The target is a DUF2383 domain-containing protein from Methanosarcina, and the binder is a nanobody. The chemical problem is a mixed surface: along the target's helices, greasy residues (I8, A9, L82, L85) sit among charged ones (D6, K66, K78, R86). A binder has to bury the first group without leaving the second unpaired. All structures and outcomes below come from a prediction model, and none has been tested in the laboratory.

Target sequence: MTEDMDRIALEGQIKNIQTLIELDEEDIKGYTEDLATQNITEGPHYDETMEIIREKKIHLGELYKKLEILKDETLSSKERILRSLRVC

Starting binder sequence: QVQLQESGGGLVQAGGSLRLSCVASGRTISYAIFVWFRQAPGKERKFVAAIDRDSTDYAESVKGRFTISRDNAKNTVHLQMNSLKPEDTAVYYCHSARRYSGLEYWGKGTQVTVSS

A model of the two together, with the target as the first chain:
């Protein structure tokens, strides 16, 4: 029973991280296309938009680190959950 | 909606002790995982300790000195910090993730300063 509950929790954690990854990827794509379609390559608007993209790429890197741990088949479900939360 | 409120920080001399508390409002903590992180000025936020039901985990630098525990009846998680060292000086953050949805919450942090 405890092992089954840990596996259920693990699947929920994975789905959550995958959703967050998709949202960040969609945002990065959208901001990038906005700059391209308006031919914005410099200035305050460009700088602000590039900072948003940079922050999302950093967060995306953290999410991929969490996902790697959650999918590590050498770890138990409980270990995957706990270790993934070490990543801030 | 879950809110996390930390308390118990302060100034203490090396070798002293502090007990941090994190109160979760609105929902039972029995289905949440709690993590303490700390962040020293100019440094990255670092893992300190975690608790998931009866399982605990600790950073190597705090093993044997710090103890994480929880009181489900009071929706509170504690970090007992003993044998404090100047390198333990940091803002300590309470973090929670719901076990089954992964939904995360952060506290605002509480300052711990250890003087030599």

Residues are numbered sequentially along each chain. In the starting model, binder I33 and V35 (CDR1) and A97 (CDR3) cover target L85, while Y100 (CDR3) covers M5, I8 and A9. Around them, binder R99 pairs with D6, D57 with R86, and E104 with K66. This design is the first incumbent, the running best against which each edit is judged.

## Step 1: A50F

The edit A50F, in CDR2, is predicted to bind far more weakly than the incumbent, which stays. A50 is a small residue that only grazes target L82. In the variant, F50 has no reliably modelled position. Phenylalanine suits greasy surfaces in general, but this spot is probably too tight for so large a ring.

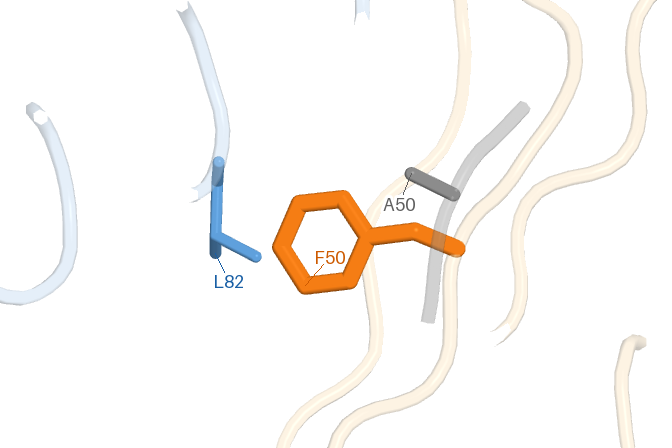
Close-up of A50F, with the old side chain gray, the new one orange and target residue L82 blue. The close-ups each come from a single predicted structure, whose polar contacts are dashed; the text goes by what most predictions agree on, which may be fewer bonds.

## Step 2: R99I/Y100N

Two neighboring CDR3 edits, R99I/Y100N, are computed to be strongly unfavorable together, and the incumbent is kept. R99 forms a salt bridge with target D6, lies against A9 and makes a backbone hydrogen bond to Q13; Y100 covers M5, I8 and A9. Neither replacement is placed with confidence. Isoleucine cannot pair with D6, and asparagine offers little greasy surface, so both changes may contribute. The pair does not show which matters more.

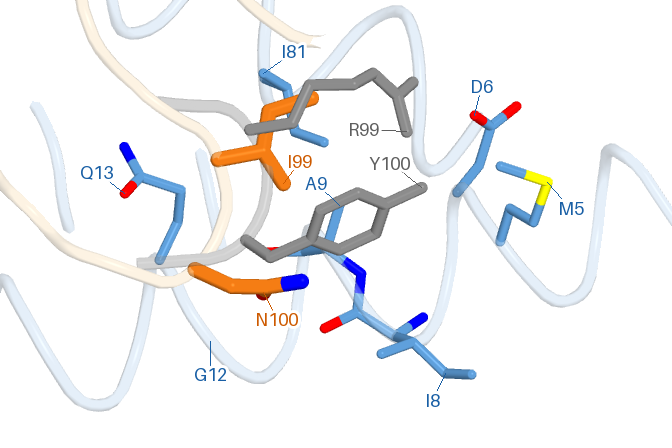
Close-up of R99I/Y100N near target residues D6, I8, A9 and Q13.

## Step 3: R99F/S101T

For R99F/S101T, both in CDR3, predicted binding is essentially unchanged, so the incumbent holds its place. F99 gives up the salt bridge with target D6 but rests against D6, A9 and I81, and its backbone hydrogen bond to Q13 persists. T101, like S101, stays at the edge of G12 and N16. Binder S55 also loses its contact with K78. Added aromatic packing may roughly offset the lost charge pairing.

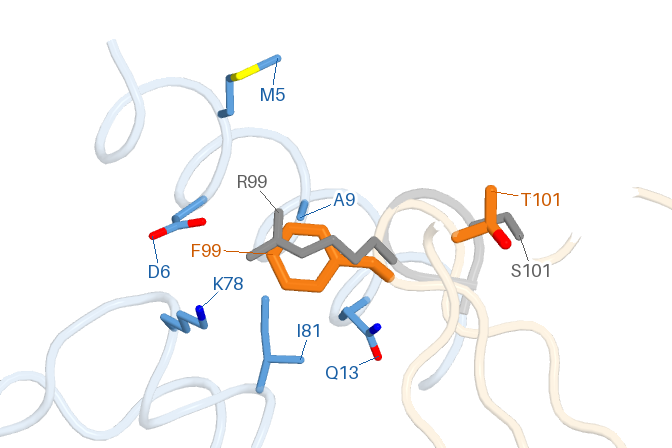
Close-up of R99F/S101T near target residues D6, A9, Q13 and I81.

## Step 4: G102S

The single CDR3 edit G102S is expected to be a far weaker binder, and the incumbent remains. G102 makes a backbone hydrogen bond to target N16. S102 is not confidently placed, so that bond can no longer be relied on. Serine adds only a small polar side chain, which suggests that the backbone here needs glycine's freedom or lack of bulk.

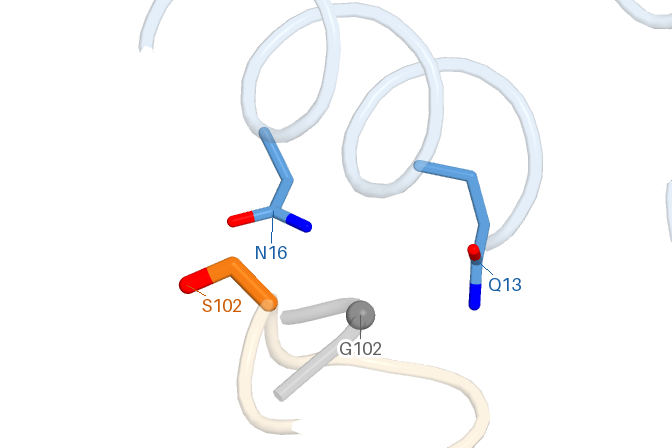
Close-up of G102S, laid onto the earlier design's pose, near target residues Q13 and N16.

## Step 5: S55L/R98Y

Combining S55L in CDR2 with R98Y in CDR3 is predicted to diminish binding, and the incumbent is not replaced. L55 touches target L82 as well as K78, which S55 already met. Y98, however, sits near Q13 without the backbone hydrogen bond that R98 made. Nearby, binder R53 takes over the salt bridge with D6 from R99 but comes close to the like-charged K78, and D52 leaves L82. The extra greasy contact apparently does not pay for these losses, though the two edits cannot be separated.

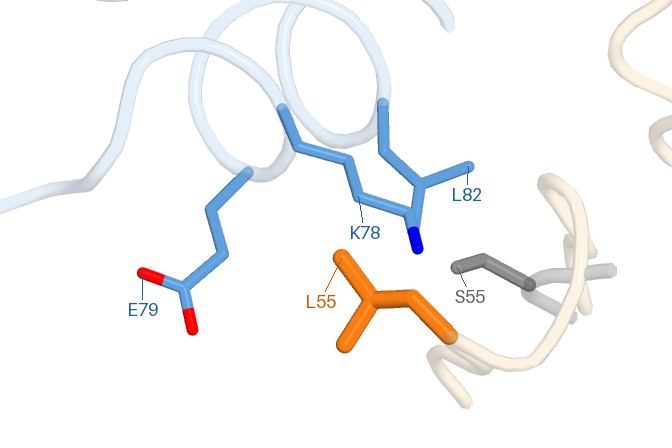
Close-up of S55L near target residues K78 and L82.

## Step 6: A97S

The CDR3 edit A97S, made alone, is predicted to bind more tightly, and it becomes the new incumbent. A97 rests against target L85. S97 keeps that contact and adds a hydrogen bond to Q13, while binder R53 gains a salt bridge with D6. A small hydroxyl probably suits a position that borders both a greasy and a polar residue.

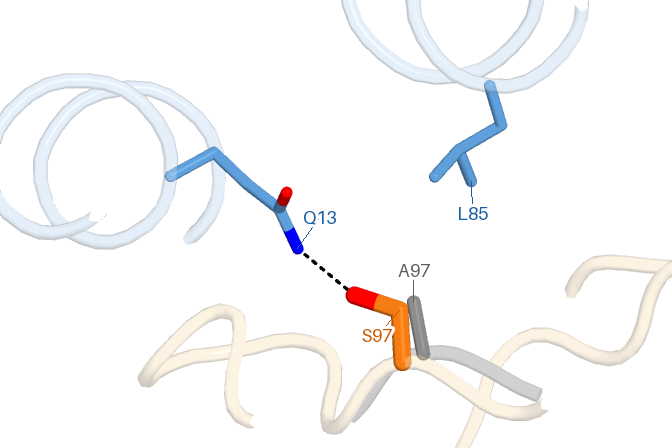
Close-up of A97S near target residues Q13 and L85.

## Step 7: R99K

With S97 in place, R99K is computed to be unfavorable, and the incumbent stands. K99 still lies against target A9 and keeps the backbone hydrogen bond to Q13, but the salt bridge with D6 is gone. Binder R53 also loses its pairing with D6, and S55 its contact with K78. Lysine carries the same charge as arginine, so charge alone seems not to be enough here; arginine's larger, flatter head group may hold D6 better.

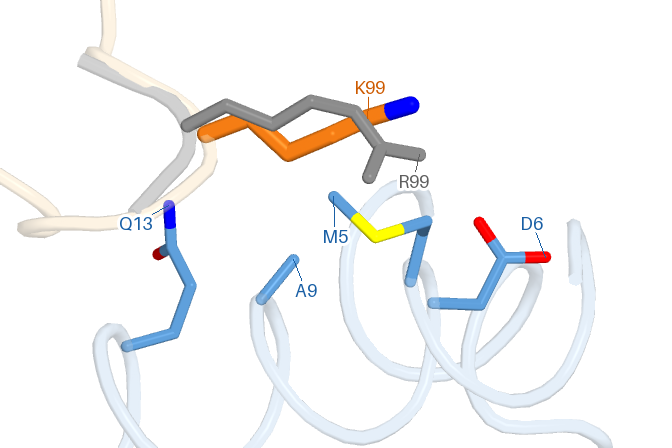
Close-up of R99K near target residues D6, A9 and Q13.

## Step 8: S101Q/E104W

Another CDR3 pair, S101Q/E104W, is predicted to reduce binding by a large margin; the incumbent is retained. S101 sits at the edge of target G12 and N16, and E104 lies near K66. Neither new side chain has a dependable position. Tryptophan removes a negative charge next to a lysine, a plausible cost, but the larger Q101 could also contribute.

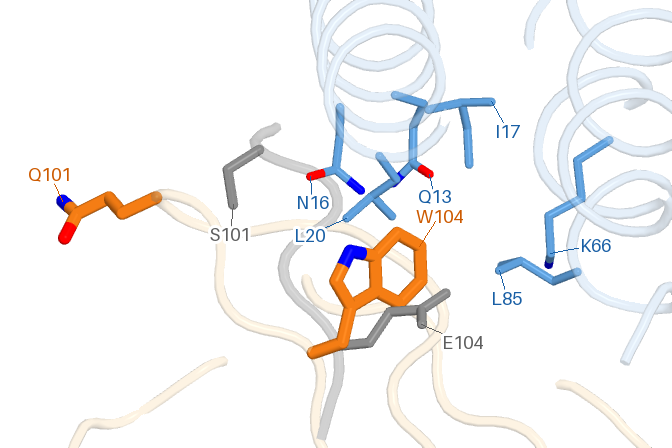
Close-up of S101Q/E104W, laid onto the earlier design's pose, near target residues N16 and K66.

## Step 9: V35E/S55R

V35E in CDR1, joined with S55R in CDR2, is expected to be a far weaker binder, so nothing is carried forward. V35 packs against target L85, and S55 meets K78 with a hydrogen bond. Both replacements lack a confident placement. The likely problem is charge: E35 brings one to a greasy contact, and R55 sets a positive charge beside a lysine. Their shares remain unknown.

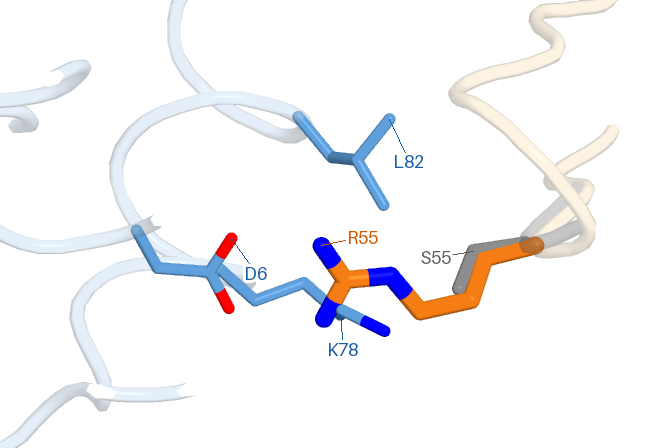
Close-up of S55R, laid onto the earlier design's pose, near target residues K78 and L82.

## Step 10: A59K/R98Q

The pair A59K/R98Q, in CDR2 and CDR3, is predicted to boost binding and becomes the new incumbent. A59 only skirts target R86, and K59 settles into no steady contact with the target. Q98 keeps the backbone hydrogen bond to Q13 that R98 made. The contacts therefore do not explain the gain, nor do they show which edit supplies it.

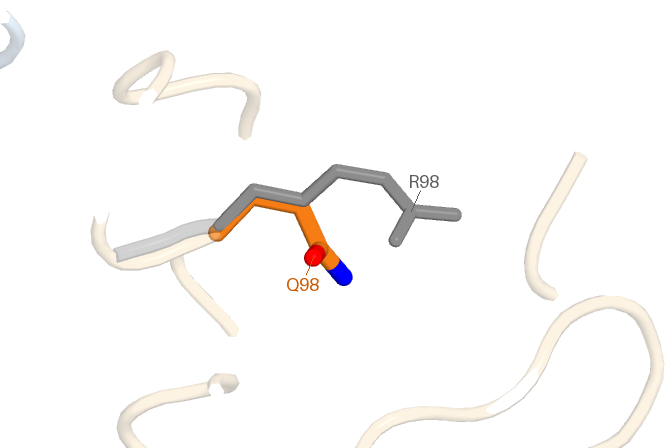
Close-up of R98Q, where no target residue is close enough to be drawn.

## Step 11: Y100F/G102D

In CDR3, Y100F/G102D is computed to be highly unfavorable, leaving the incumbent in place. F100 still packs, now against target M5 and A9 instead of I8 and A9. D102 loses the backbone hydrogen bond to N16, and S97 loses its contacts with Q13 and L85. Since F100 remains aromatic and in contact, the side chain added at 102 is the likelier source of trouble, though the pair does not prove it.

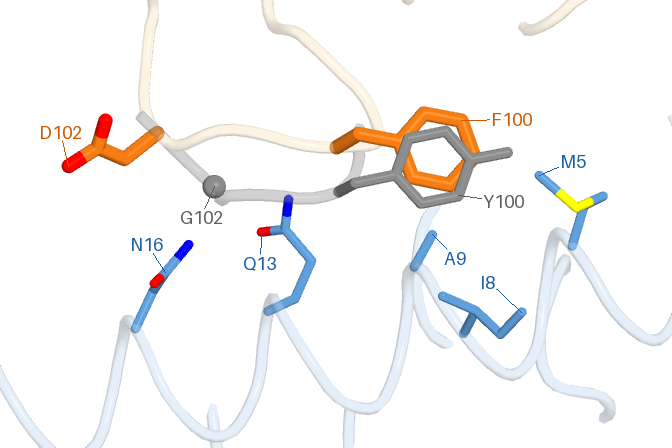
Close-up of Y100F/G102D near target residues M5, A9 and N16.

## Step 12: G102D/E104W

Predicted binding is sharply reduced by G102D/E104W, and the incumbent is unchanged. Before the edits, G102 holds target N16 through its backbone and E104 forms a salt bridge with K66. Afterward, neither residue has a trustworthy position. Tryptophan cannot replace the charge pairing with K66, and aspartate adds bulk and charge where glycine sat. Either could account for the loss.

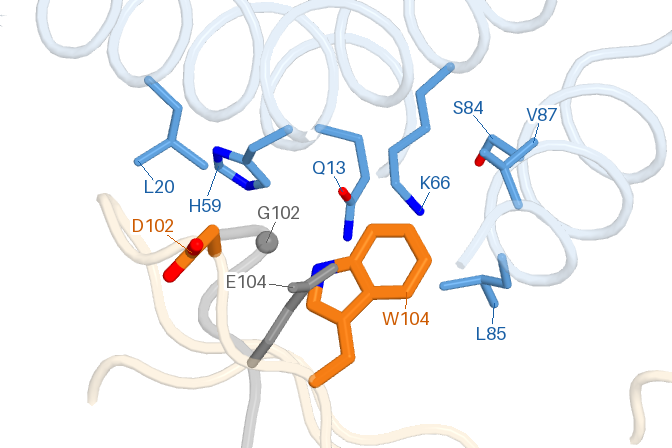
Close-up of G102D/E104W near target residues K66 and L85.

## Step 13: D52L/G102R

D52L in CDR2 with G102R in CDR3 is predicted to bind far more weakly, and the incumbent persists. D52 lies against target L82, while G102 makes its backbone hydrogen bond to N16. Neither L52 nor R102 is modelled with confidence. A long, charged side chain at 102 probably disturbs the close backbone approach; the effect of D52L cannot be read separately.

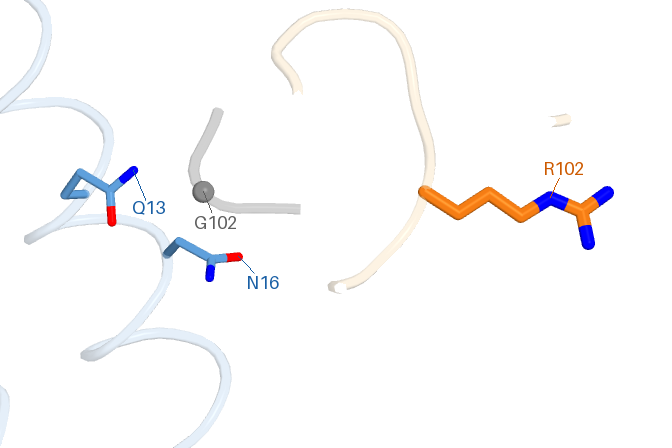
Close-up of G102R, laid onto the earlier design's pose, near target residues Q13 and N16.

## Step 14: R53H/S55D

The CDR2 pair R53H/S55D is expected to be a stronger binder and takes over as the incumbent. R53 sits loosely near target T2 and D6, whereas H53 packs on M1. S55 has a hydrogen bond to K78; D55 has a salt bridge with it instead. Binder R99 also reaches M1. A negative charge facing a lysine is a sensible match, but the gain belongs to the pair.

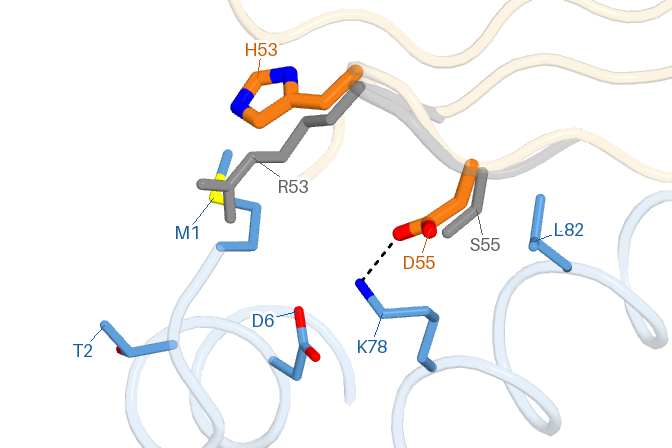
Close-up of R53H/S55D near target residues M1, D6 and K78.

## Step 15: H53R/S97A

H53R/S97A, which restores earlier residues in CDR2 and CDR3, is predicted to diminish binding, so the incumbent keeps both H53 and S97. R53 pairs with target D6 but gives up M1. A97 still touches L85 without the hydrogen bond to Q13. Binder Q98 loses its backbone bond to Q13, and R99 trades M1 for a hydrogen bond to the backbone of M5. The lost polar contacts with Q13 may outweigh the new charge pair.

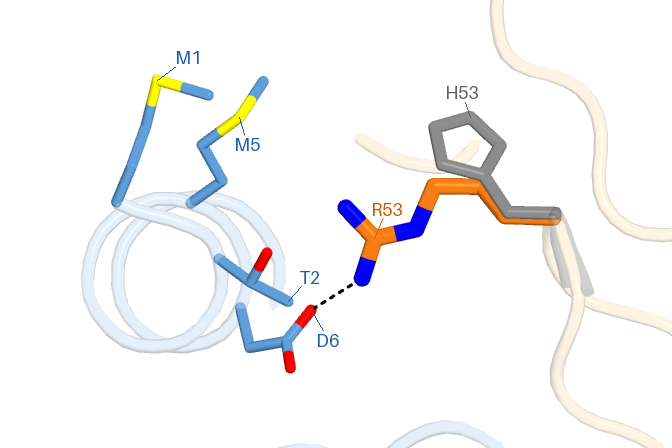
Close-up of H53R near target residues M1 and D6.

## Step 16: R99F

Tried alone on the current incumbent, R99F is computed to be unfavorable and is not adopted. F99 packs on target M1, D6 and A9 and keeps the backbone hydrogen bond to Q13, but it cannot form the salt bridge with D6. Binder D52 now pairs with K78, while D55 loses some of its contact there. Because R99 already touches M1 and A9 in this incumbent, the aromatic ring probably adds too little to repay the lost charge.

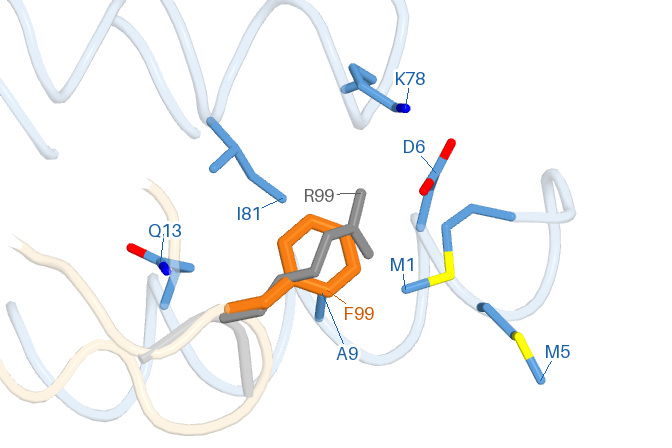
Close-up of R99F near target residues M1, D6, A9 and Q13.

## Step 17: Y58I/R99N

Y58I in CDR2 with R99N in CDR3 is expected to be a far weaker binder, and the incumbent stays. Y58 makes a backbone hydrogen bond to target R86, which I58 lacks. N99 keeps only the backbone bond to Q13, losing M1, A9 and the salt bridge with D6. Binder E104 also releases K66, although D52 gains K78. Asparagine is short and uncharged, a likely handicap at 99, but Y58I may share the blame.

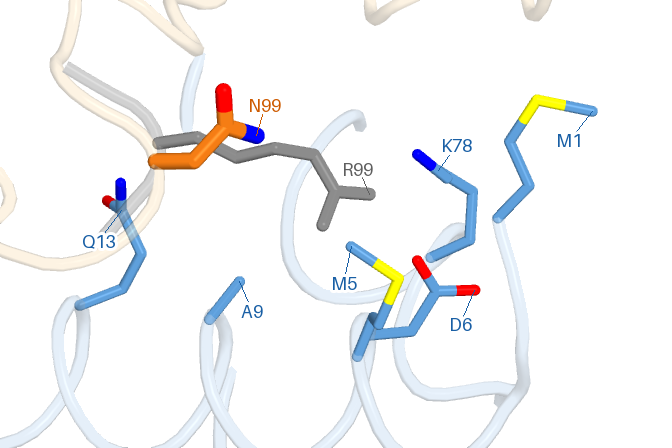
Close-up of R99N near target residues M1, D6, A9 and Q13.

## What this target wants from a binder

The overall best design is the incumbent from step 14, carrying A97S, A59K, R98Q, R53H and S55D. It is predicted to bind far more tightly than the starting design.

Final binder sequence: QVQLQESGGGLVQAGGSLRLSCVASGRTISYAIFVWFRQAPGKERKFVAAIDHDDTDYKESVKGRFTISRDNAKNTVHLQMNSLKPEDTAVYYCHSSQRYSGLEYWGKGTQVTVSS

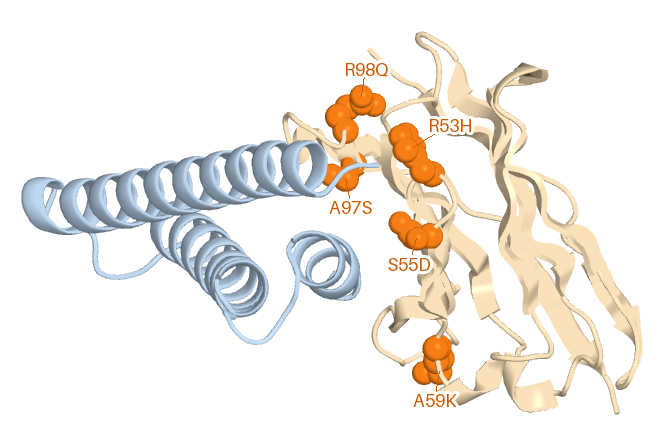
The whole final complex, with the target pale blue, the binder pale orange and the side chains that differ from the start shown as orange spheres.

The predictions favor a binder that matches the target's charges around a greasy center. At 99, arginine is the best residue tried: it pairs with D6 while packing on A9. Lysine and phenylalanine each fall short when tested alone on later incumbents, though phenylalanine, paired with S101T, breaks even on the starting design.

Position 102 favors glycine. Serine alone is costly, and aspartate and arginine both appear in pairs that fare badly. Position 97 favors a small side chain that can also hydrogen bond, as serine does with Q13 beside L85. Position 50 should stay small.

Acidic side chains suit the target's basic residues: D55 faces K78, D57 faces R86 and E104 faces K66. The support is suggestive, since the edits at 55 and 104 were always made with others, and D57 was never varied. Avoiding a positive charge at 55 and tryptophan at 104 is prudent on the same terms.

Greasy or aromatic residues at 33, 35 and 100 cover L85, I8 and A9, and a charge at 35 looks risky. H53 adds contact with M1, but its own share of the gain is unresolved, as are those of K59 and Q98.